Side-chain swaps in a minibinder against a bacterial acyl-CoA thioesterase

The target was a bacterial acyl-CoA thioesterase, an enzyme that splits acyl groups from coenzyme A. Its site comprised an exposed beta strand, a neighboring helix and a largely hydrophobic patch. All structures here were computer models, and all binding outcomes were predicted from them rather than measured.

Target sequence: MATIRRSPAPTTRASTPRSSRFRSAGKELPSGGGVMGGPDERAERPVLESLFRFSHGHRVRYDEVDAQGIVGNASWLNLLQLGRIEYLRYLGLMLEGGTGTPVQAVVRRVVVDYLAPARFDDPLSIRLRTAHLGHRSARLEYLVDNVDTGLRPVRAETVIVCVEMATMRSLPWPEFWRQRVLELEGENVRVGQG

Starting 94-residue binder: MVERSLTIDGRDIDATATNPDSPNTVRALMRINDGGLIYEVYIRLTTGPDGSRAVIDFSGPNEDESILAIFRVTPEYLLKLVRLLDELARELNS

Backbone model:
């Protein structure tokens, strides 16, 4: 079984977002694209992408674009949610329709980097992983790529919290939840207090 | 600094928006009175030549209200808050 490398050390860069890049390495951008995405990000893509073991394909629909034919910010949030639902379904963790306890994973925090536009009918690959699995929370990471252009419209992360629906309070992840995440993510997930 | 009080879908909002570091960063705190339940939504938008970053955080003065806000702010309602942020950002930078 191939060993998947662990995520790089946590960034400590000041106010610069993760999507920001230090000076360009001079790598060529694709011609014809008016897209945001620096050469340094492209040089790091194979290592970053190797951390992701789950992807979901999605073709941009008419109701997901604005009058300019561009996917809007709210549509991106919904697409990230779709990817998260499919990720949990793949793990067998769809709580309301699954086999487990009556808990839900609710989103407490969202960070979205909007790096390039996506248009109607673009084929997207939505990669998702659990980067950190805490006691009551988890941090999920998302890469959204345009399969046709090779550009990355969105990179995101969410913090989710395990909530018991009967009480509306946080609780520790059920053991089966933890096991399913660990089975998929292997050494690519950091396990902590969270 | 821009302040605005308004009502969206029956919830009273007191919003404060600033440029904390530069005109490229807008930070808004929206204090929402939802039928007597008080909670806060924090939205920060940074734009730059390589793209933009949005941070949305449901936080408040205590943990129970933060969790309750998550259930009350649906994706549809969040879109309306993002449009409010856009209006505040335009005014802030005009």
């Amino acid at each position: 079984m191939a060993t998947i490398r662990r995520s790089p050390a946590p960034t400590t860069r000041a106010s610069t977002p993760r999507s920001s890049r230090f000076r360009s390495a001079g790598k060529e951008l694709p011609s014809g694209g008016g897209v945001m995405g620096g050469p340094d990000e492209r040089a790091e893509r194979p290592v970053l992408e190797s951390l992701f073991r789950f992807s979901h394909g999605h073709r941009v629909r008419y109701d997901e674009v604005d009058a300019q034919g561009i996917v809007g910010n709210a549509s991106w949030l919904n697409l990230l949610q779709l990817g998260r639902i499919e990720y949990l379904r793949y793990l067998g963790l769809m709580l309301e329709g699954g086999t487990g306890t009556p808990v839900q994973a609710v989103v407490r925090r969202v960070v979205v980097d909007y790096l390039a536009p996506a248009r109607f009918d673009d084929p997207l690959s939505i990669r998702l992983r659990t980067a950190h699995l805490g006691h009551r929370s988890a941090r999920l990471e998302y890469l959204v790529d345009n399969v046709d252009t090779g550009l990355r419209p969105v990179r995101a992360e969410t913090v989710i919290v395990c909530v018991e629906m009967a009480t509306m309070r946080s609780l520790p992840w059920p053991e089966f939840w933890r096991q399913r995440v660990l089975e998929l993510e292997g050494e690519n997930v950091r396990v902590g207090q969270g | 600094m821009v302040e605005r009080s308004l009502t969206i879908d029956g919830r009273d909002i007191d919003a404060t928006a600033t440029n904390p570091d530069s005109p490229n960063t807008v930070r808004a705190l929206m204090r929402i009175n939802d039928g007597g339940l008080i909670y806060e939504v924090y939205i920060r938008l940074t734009t730059g030549p390589d793209g933009s970053r949005a941070v949305i955080d449901f936080s408040g003065p205590n943990e129970d209200e933060s969790i309750l806000a998550i259930f009350r702010v649906t994706p549809e309602y969040l879109l309306k808050l993002v449009r409010l942020l856009d209006e505040l950002a335009r005014e802030l930078n005009s």

In this first lead, binder residues 52 to 58 paired backbone to backbone with the target strand from Arg108 to Tyr114, and two binder helices added side-chain contacts. Each design made swaps in the current lead, the best binder so far.

The first design combined Ala54→Glu, Ile56→Asn and Phe71→Leu, and predicted affinity fell sharply. Binder positions 54 and 56 had made backbone hydrogen bonds with target Val112 and Val110, while Phe71 had rested against target Val106, Met165 and Met168. The variant could not be placed reliably. Polar groups may have suited this greasy surface poorly, but no swap could be singled out.

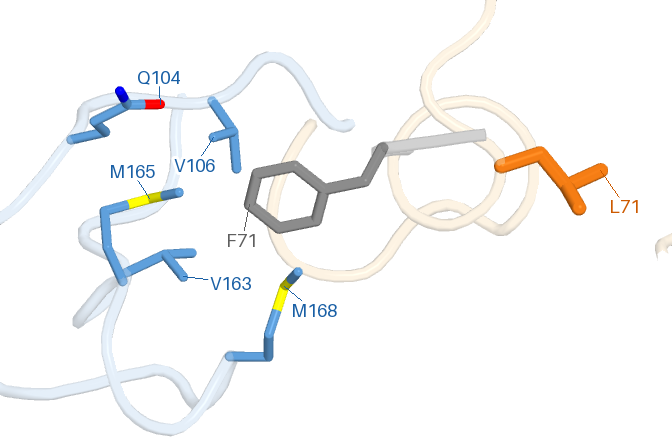
Phe71→Leu is overlaid on the earlier pose, with the old side chain gray, the new one orange, and target residues including Val106, Met165 and Met168 blue. The close-ups each come from a single predicted structure, whose polar contacts are dashed; only those that persist from model to model count as bonds in the text.

With Val55→Ala and Ile56→Val, the binder was expected to bind far less tightly. Its Val55 had touched target Val111, beside the backbone bond from position 56 to target Val110. No dependable arrangement emerged, possibly because the shorter side chains together buried too little surface.

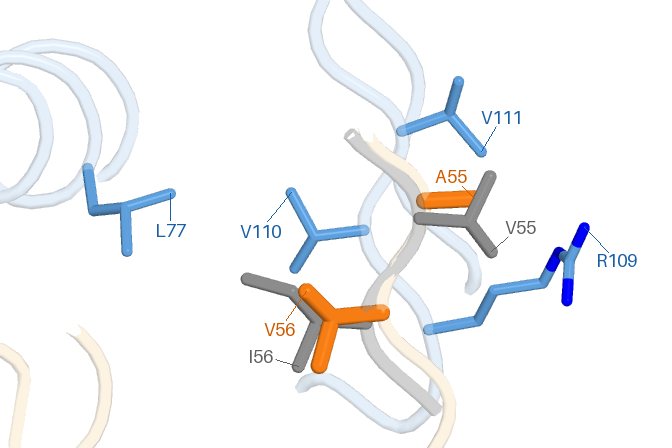
Val55→Ala and Ile56→Val appear with target Leu77, Val110 and Val111.

One would expect the Arg53→Leu and Asp64→Ala variant to bind far more weakly than the current lead. The swaps removed salt bridges to target Asp113 and Arg169, respectively, which plausibly explained why the binder's placement became uncertain.

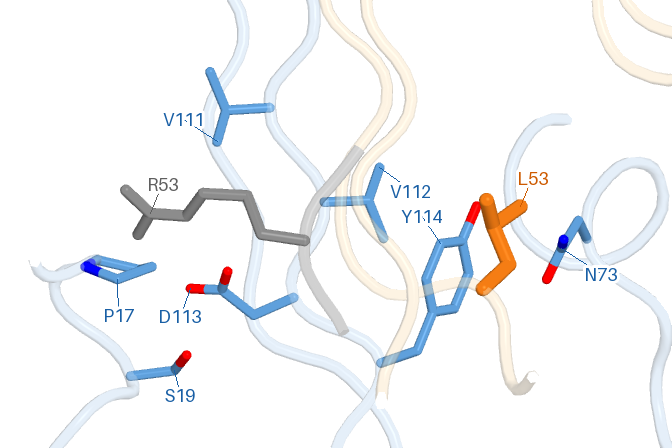
Arg53→Leu is overlaid on the earlier pose near target Val111 and Asp113.

Arg53→Tyr alone sent predicted affinity steeply down. The arginine had lain against target Val111 and paired with Asp113, whereas the variant found no convincing fit. Tyrosine offered bulk without charge, suggesting that the positive charge mattered.

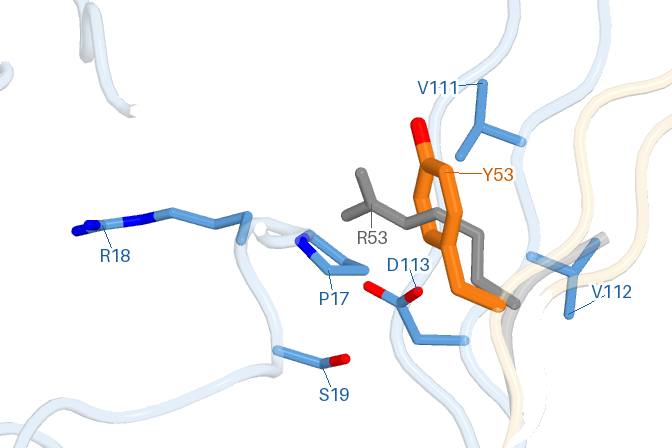
Arg53→Tyr is overlaid on the earlier pose beside target Val111, Val112 and Asp113.

With Pro49→Trp, the binder was expected to bind less tightly. Neither residue at this loop position touched the target consistently, yet the binder sat differently. The contacts did not explain the loss.

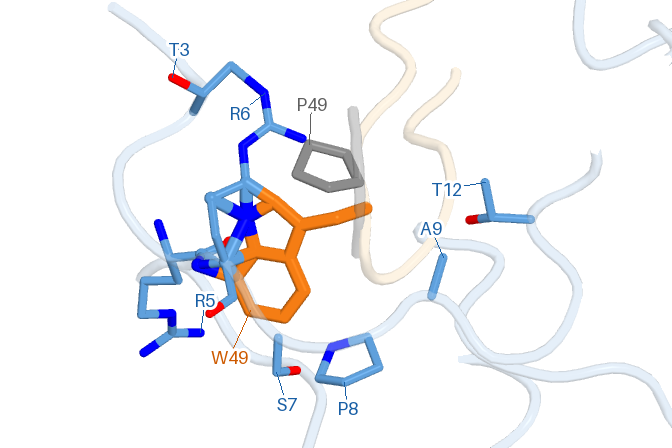
Pro49→Trp appears near target Arg5, Arg6 and Pro8, with the old binder overlaid on the new pose.

One would expect the Asp57→Ile variant to bind much more weakly than the current lead. The aspartate, on the pairing strand, had formed a salt bridge with target Arg109. Isoleucine could not complement that charge, a likely reason no reliable complex emerged.

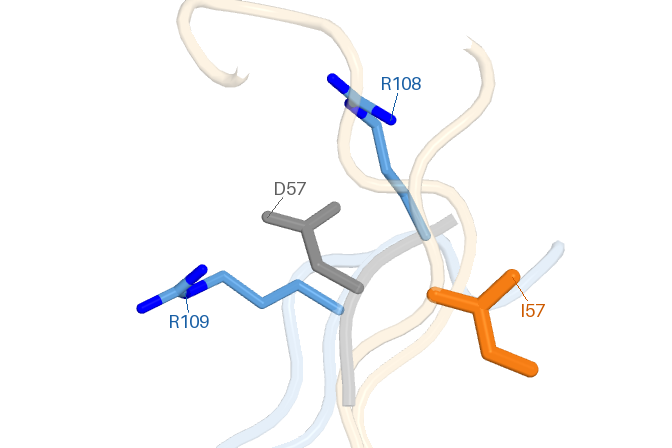
Asp57→Ile is overlaid on the earlier pose beside target Arg108 and Arg109.

Ala54→Leu with Phe58→Ile raised predicted affinity, and this design became the current lead. In a different pose, binder Leu54 kept the backbone bond to target Val112 and reached Leu77 and Tyr114. Binder Ile58 retained the hydrogen bonds to target Arg108 but lost the ring's packing there. Leucine may have filled hydrophobic space that alanine left open, though neither swap was tested alone.

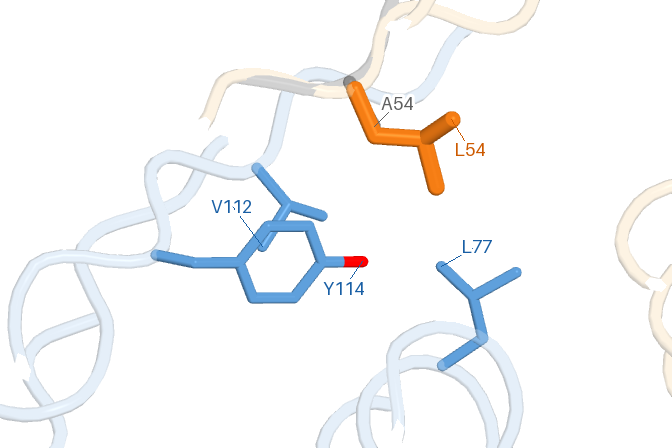
Ala54→Leu appears with target Leu77, Val112 and Tyr114, with the old binder overlaid on the new pose.

With Leu79→Trp, the binder was expected to bind far less tightly. This leucine on its second helix had nestled against target Ala74 and Leu77. The variant had no trustworthy placement, perhaps because tryptophan was too large to fit between the helices.

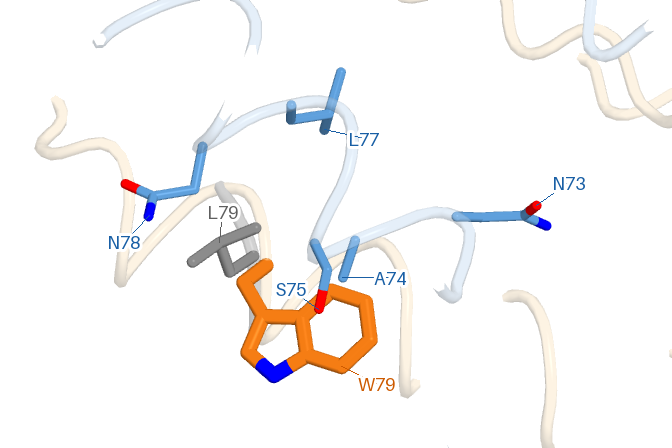
Leu79→Trp is overlaid on the earlier pose near target Ala74, Leu77 and Asn78.

One would expect the Arg27→Glu variant to bind far more weakly than the current lead. Arg27, on the binder's third strand, had only grazed target Val35. Reversing its charge left the complex uncertain, an effect that so faint a contact did not explain.

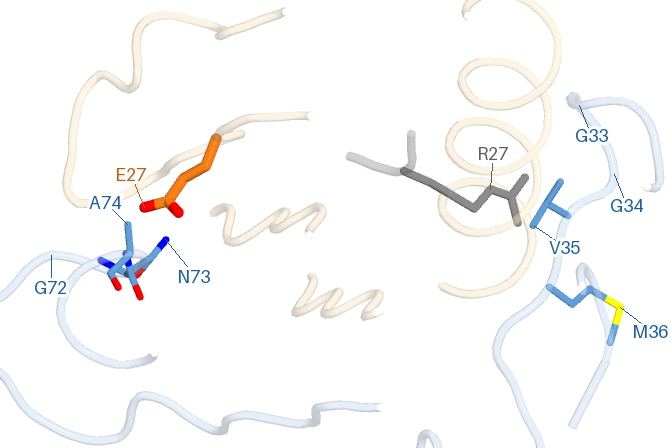
Arg27→Glu is overlaid on the earlier pose near target Val35 and Met36.

Together, Asp64→Glu, Phe71→Glu and Leu85→Tyr moved predicted affinity up, and all three were carried forward. On the binder's first helix, Glu64 preserved the salt bridge to target Arg169, while Glu71 kept only target Met168 of the ring's three partners. Binder Tyr85, like the leucine, made no lasting contact. A shift brought binder Ile67 against target Arg169, which may have helped, but the credit could not be divided.

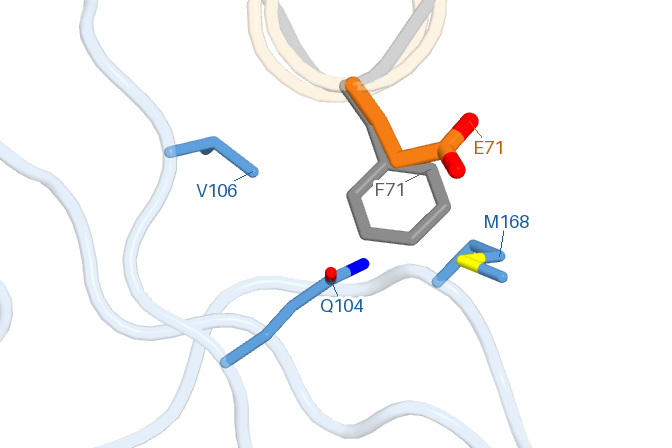
Phe71→Glu appears with target Gln104, Val106 and Met168, with the old binder overlaid on the new pose.

With Glu71→Thr, the binder was expected to bind more tightly, making this the current lead. Threonine touched target Val163 as well as Met168, and a small, uncharged residue probably suited that hydrophobic patch better. As the pose adjusted, binder Leu79, Val82 and Arg83 gained contacts with target Asn78, Asn73 and Ala74, respectively.

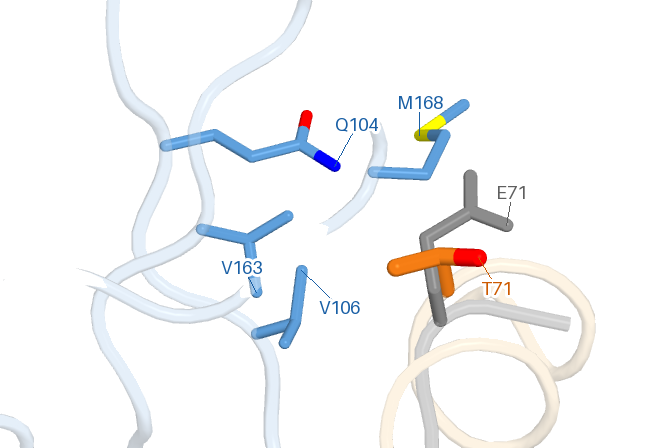
Glu71→Thr appears with target Val106, Val163 and Met168.

One would expect the Thr47→Tyr, Asp50→Tyr and Tyr85→Glu variant to bind about as tightly as the current lead, which stayed in place. In a binder loop, Asp50 had brushed target Leu115, whereas Tyr50 leaned on target Pro39. Positions 47 and 85 still lacked steady contacts. Any gain may have been offset as binder Ile56 lost target Leu77 and binder Asp86 lost its hydrogen bond to target Asn73.

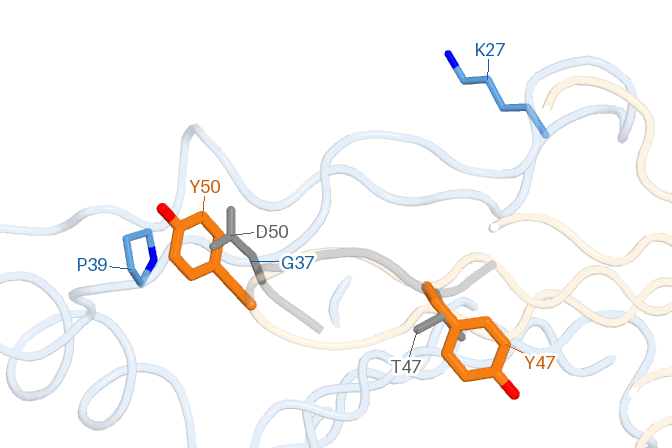
Asp50→Tyr and Thr47→Tyr appear with target Lys27, Gly37 and Pro39.

Asp86→Pro lowered predicted affinity greatly. The hydrogen bond to target Asn73 disappeared, and the binder docked differently. Proline, lacking a backbone amide hydrogen, may also have distorted the binder's second helix.

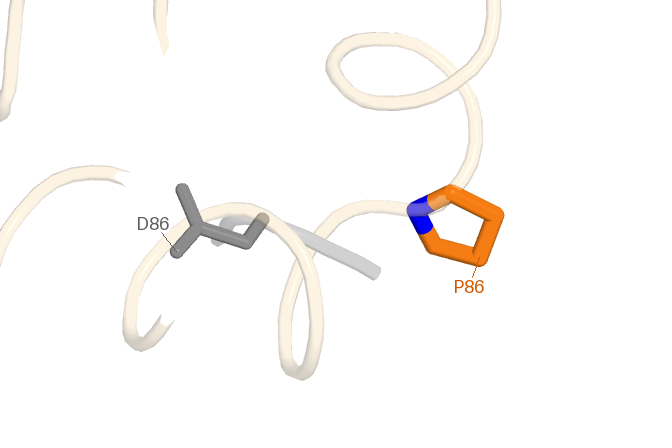
Asp86→Pro appears with the old binder overlaid on the new pose and no target residue near enough to draw.

With Thr46→Phe and Ser52→Met, the binder was expected to bind about as tightly, and neither swap was kept. Position 46, on its fourth strand, had no regular partner before or after. Met52 retained the backbone bond to target Tyr114 but lost serine's packing there, and a shift put binder Arg44 near the like-charged target Arg109. The backbone bond seemed to matter more than the side chain.

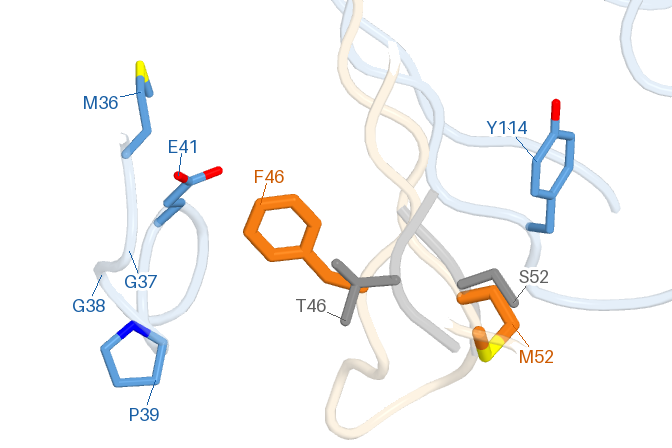
Ser52→Met and Thr46→Phe appear with target Met36, Pro39 and Tyr114.

One would expect the Ile56→Val and Ile67→Leu variant to bind about as well as the current lead, which was retained. Binder Val56 held target Val110 but lost Leu77, and binder Leu67 held target Ser170 but lost Arg169. Binder Leu78 moved against target Leu77, perhaps compensating. This tolerance hinted that Val55→Ala had driven the second design's loss, although the surrounding sequence differed.

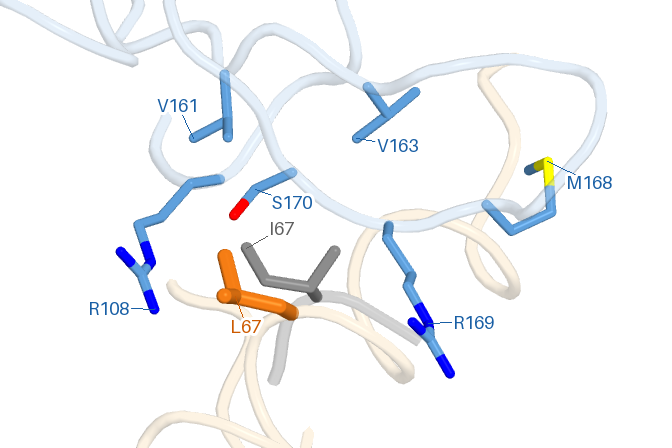
Ile67→Leu appears with target Arg108, Arg169 and Ser170.

Arg44→Leu, Thr47→Trp and Val55→Phe left predicted affinity roughly flat and were not adopted. The first two positions made no persistent contact in either form. Binder Phe55 added target Leu29 and Arg109 to valine's contact with Val111, and binder Leu54 reached target Asn73, but binder Asp57 lost its packing against Arg109. The extra contacts brought no evident net benefit.

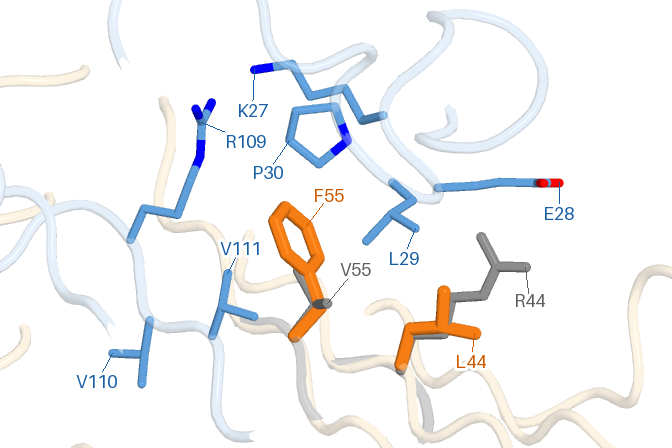
Val55→Phe and Arg44→Leu appear with target Leu29, Arg109 and Val111, with the old binder overlaid on the new pose.

With Leu54→Phe and Asp57→Gly, the binder was expected to bind less tightly. Its Phe54 kept target Tyr114 and Val112 but traded Leu77 for Asn73. Gly57 lost the salt bridge to target Arg109 and only skimmed Arg108. Binder Leu78 gained target Leu77, while binder Thr71 left target Met168. The missing charge was a plausible cause, given Asp57→Ile, though the ring may have contributed.

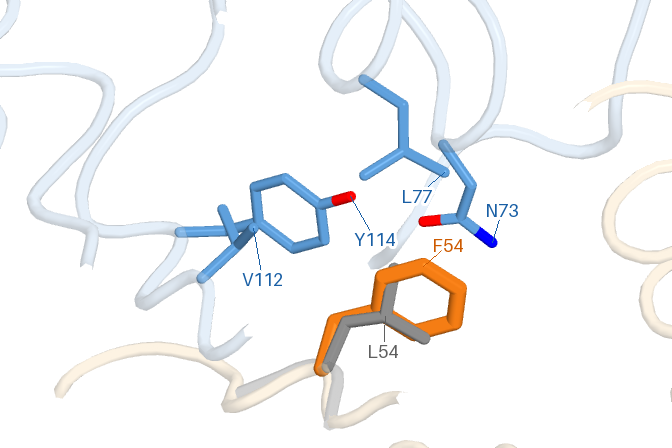
Leu54→Phe appears with target Asn73, Leu77 and Tyr114, with the old binder overlaid on the new pose.

The best design overall came from the Glu71→Thr step. Relative to the start, it carried Ala54→Leu, Phe58→Ile, Asp64→Glu, Phe71→Thr and Leu85→Tyr, and it was predicted to bind far better, with a confidently modeled interface.

Final sequence: MVERSLTIDGRDIDATATNPDSPNTVRALMRINDGGLIYEVYIRLTTGPDGSRLVIDISGPNEEESILAITRVTPEYLLKLVRLYDELARELNS

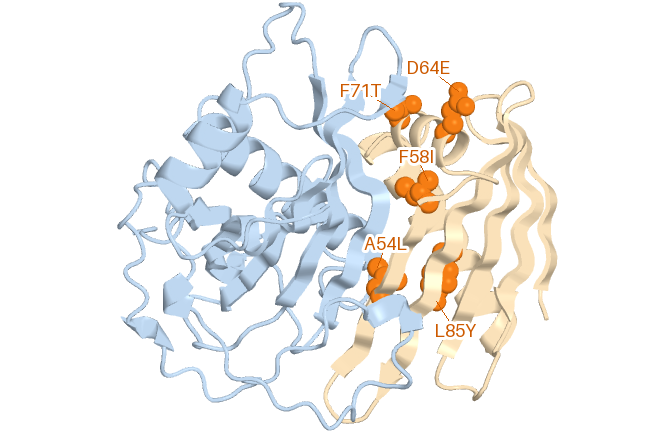
The final complex shows the target in pale blue and the binder in pale orange, with side chains changed from the start as orange spheres.

The predictions favored a binder strand paired through the backbone at positions 52, 54, 56 and 58 with target Tyr114, Val112, Val110 and Arg108. Along it, they favored a positive side chain at 53 for target Asp113, a negative one at 57 for target Arg109, and hydrophobic residues between them: leucine at 54, and at least valine's bulk at 55 and 56.

On the binder's first helix, the favored arrangement set hydrophobic Ile67 and Ile70 and small, uncharged Thr71 against the region around target Val106, Val163 and Met168. On the second, aliphatic Leu79 and Val82 met target Ala74 and Leu77, while binder Asp86 hydrogen-bonded to target Asn73.

The predictions argued against removing either strand charge, reversing the charge at binder position 27, or placing tryptophan at 49 or 79 or proline at 86. Polar residues at 54 and 56 also looked unfavorable, though they were tested only in combination.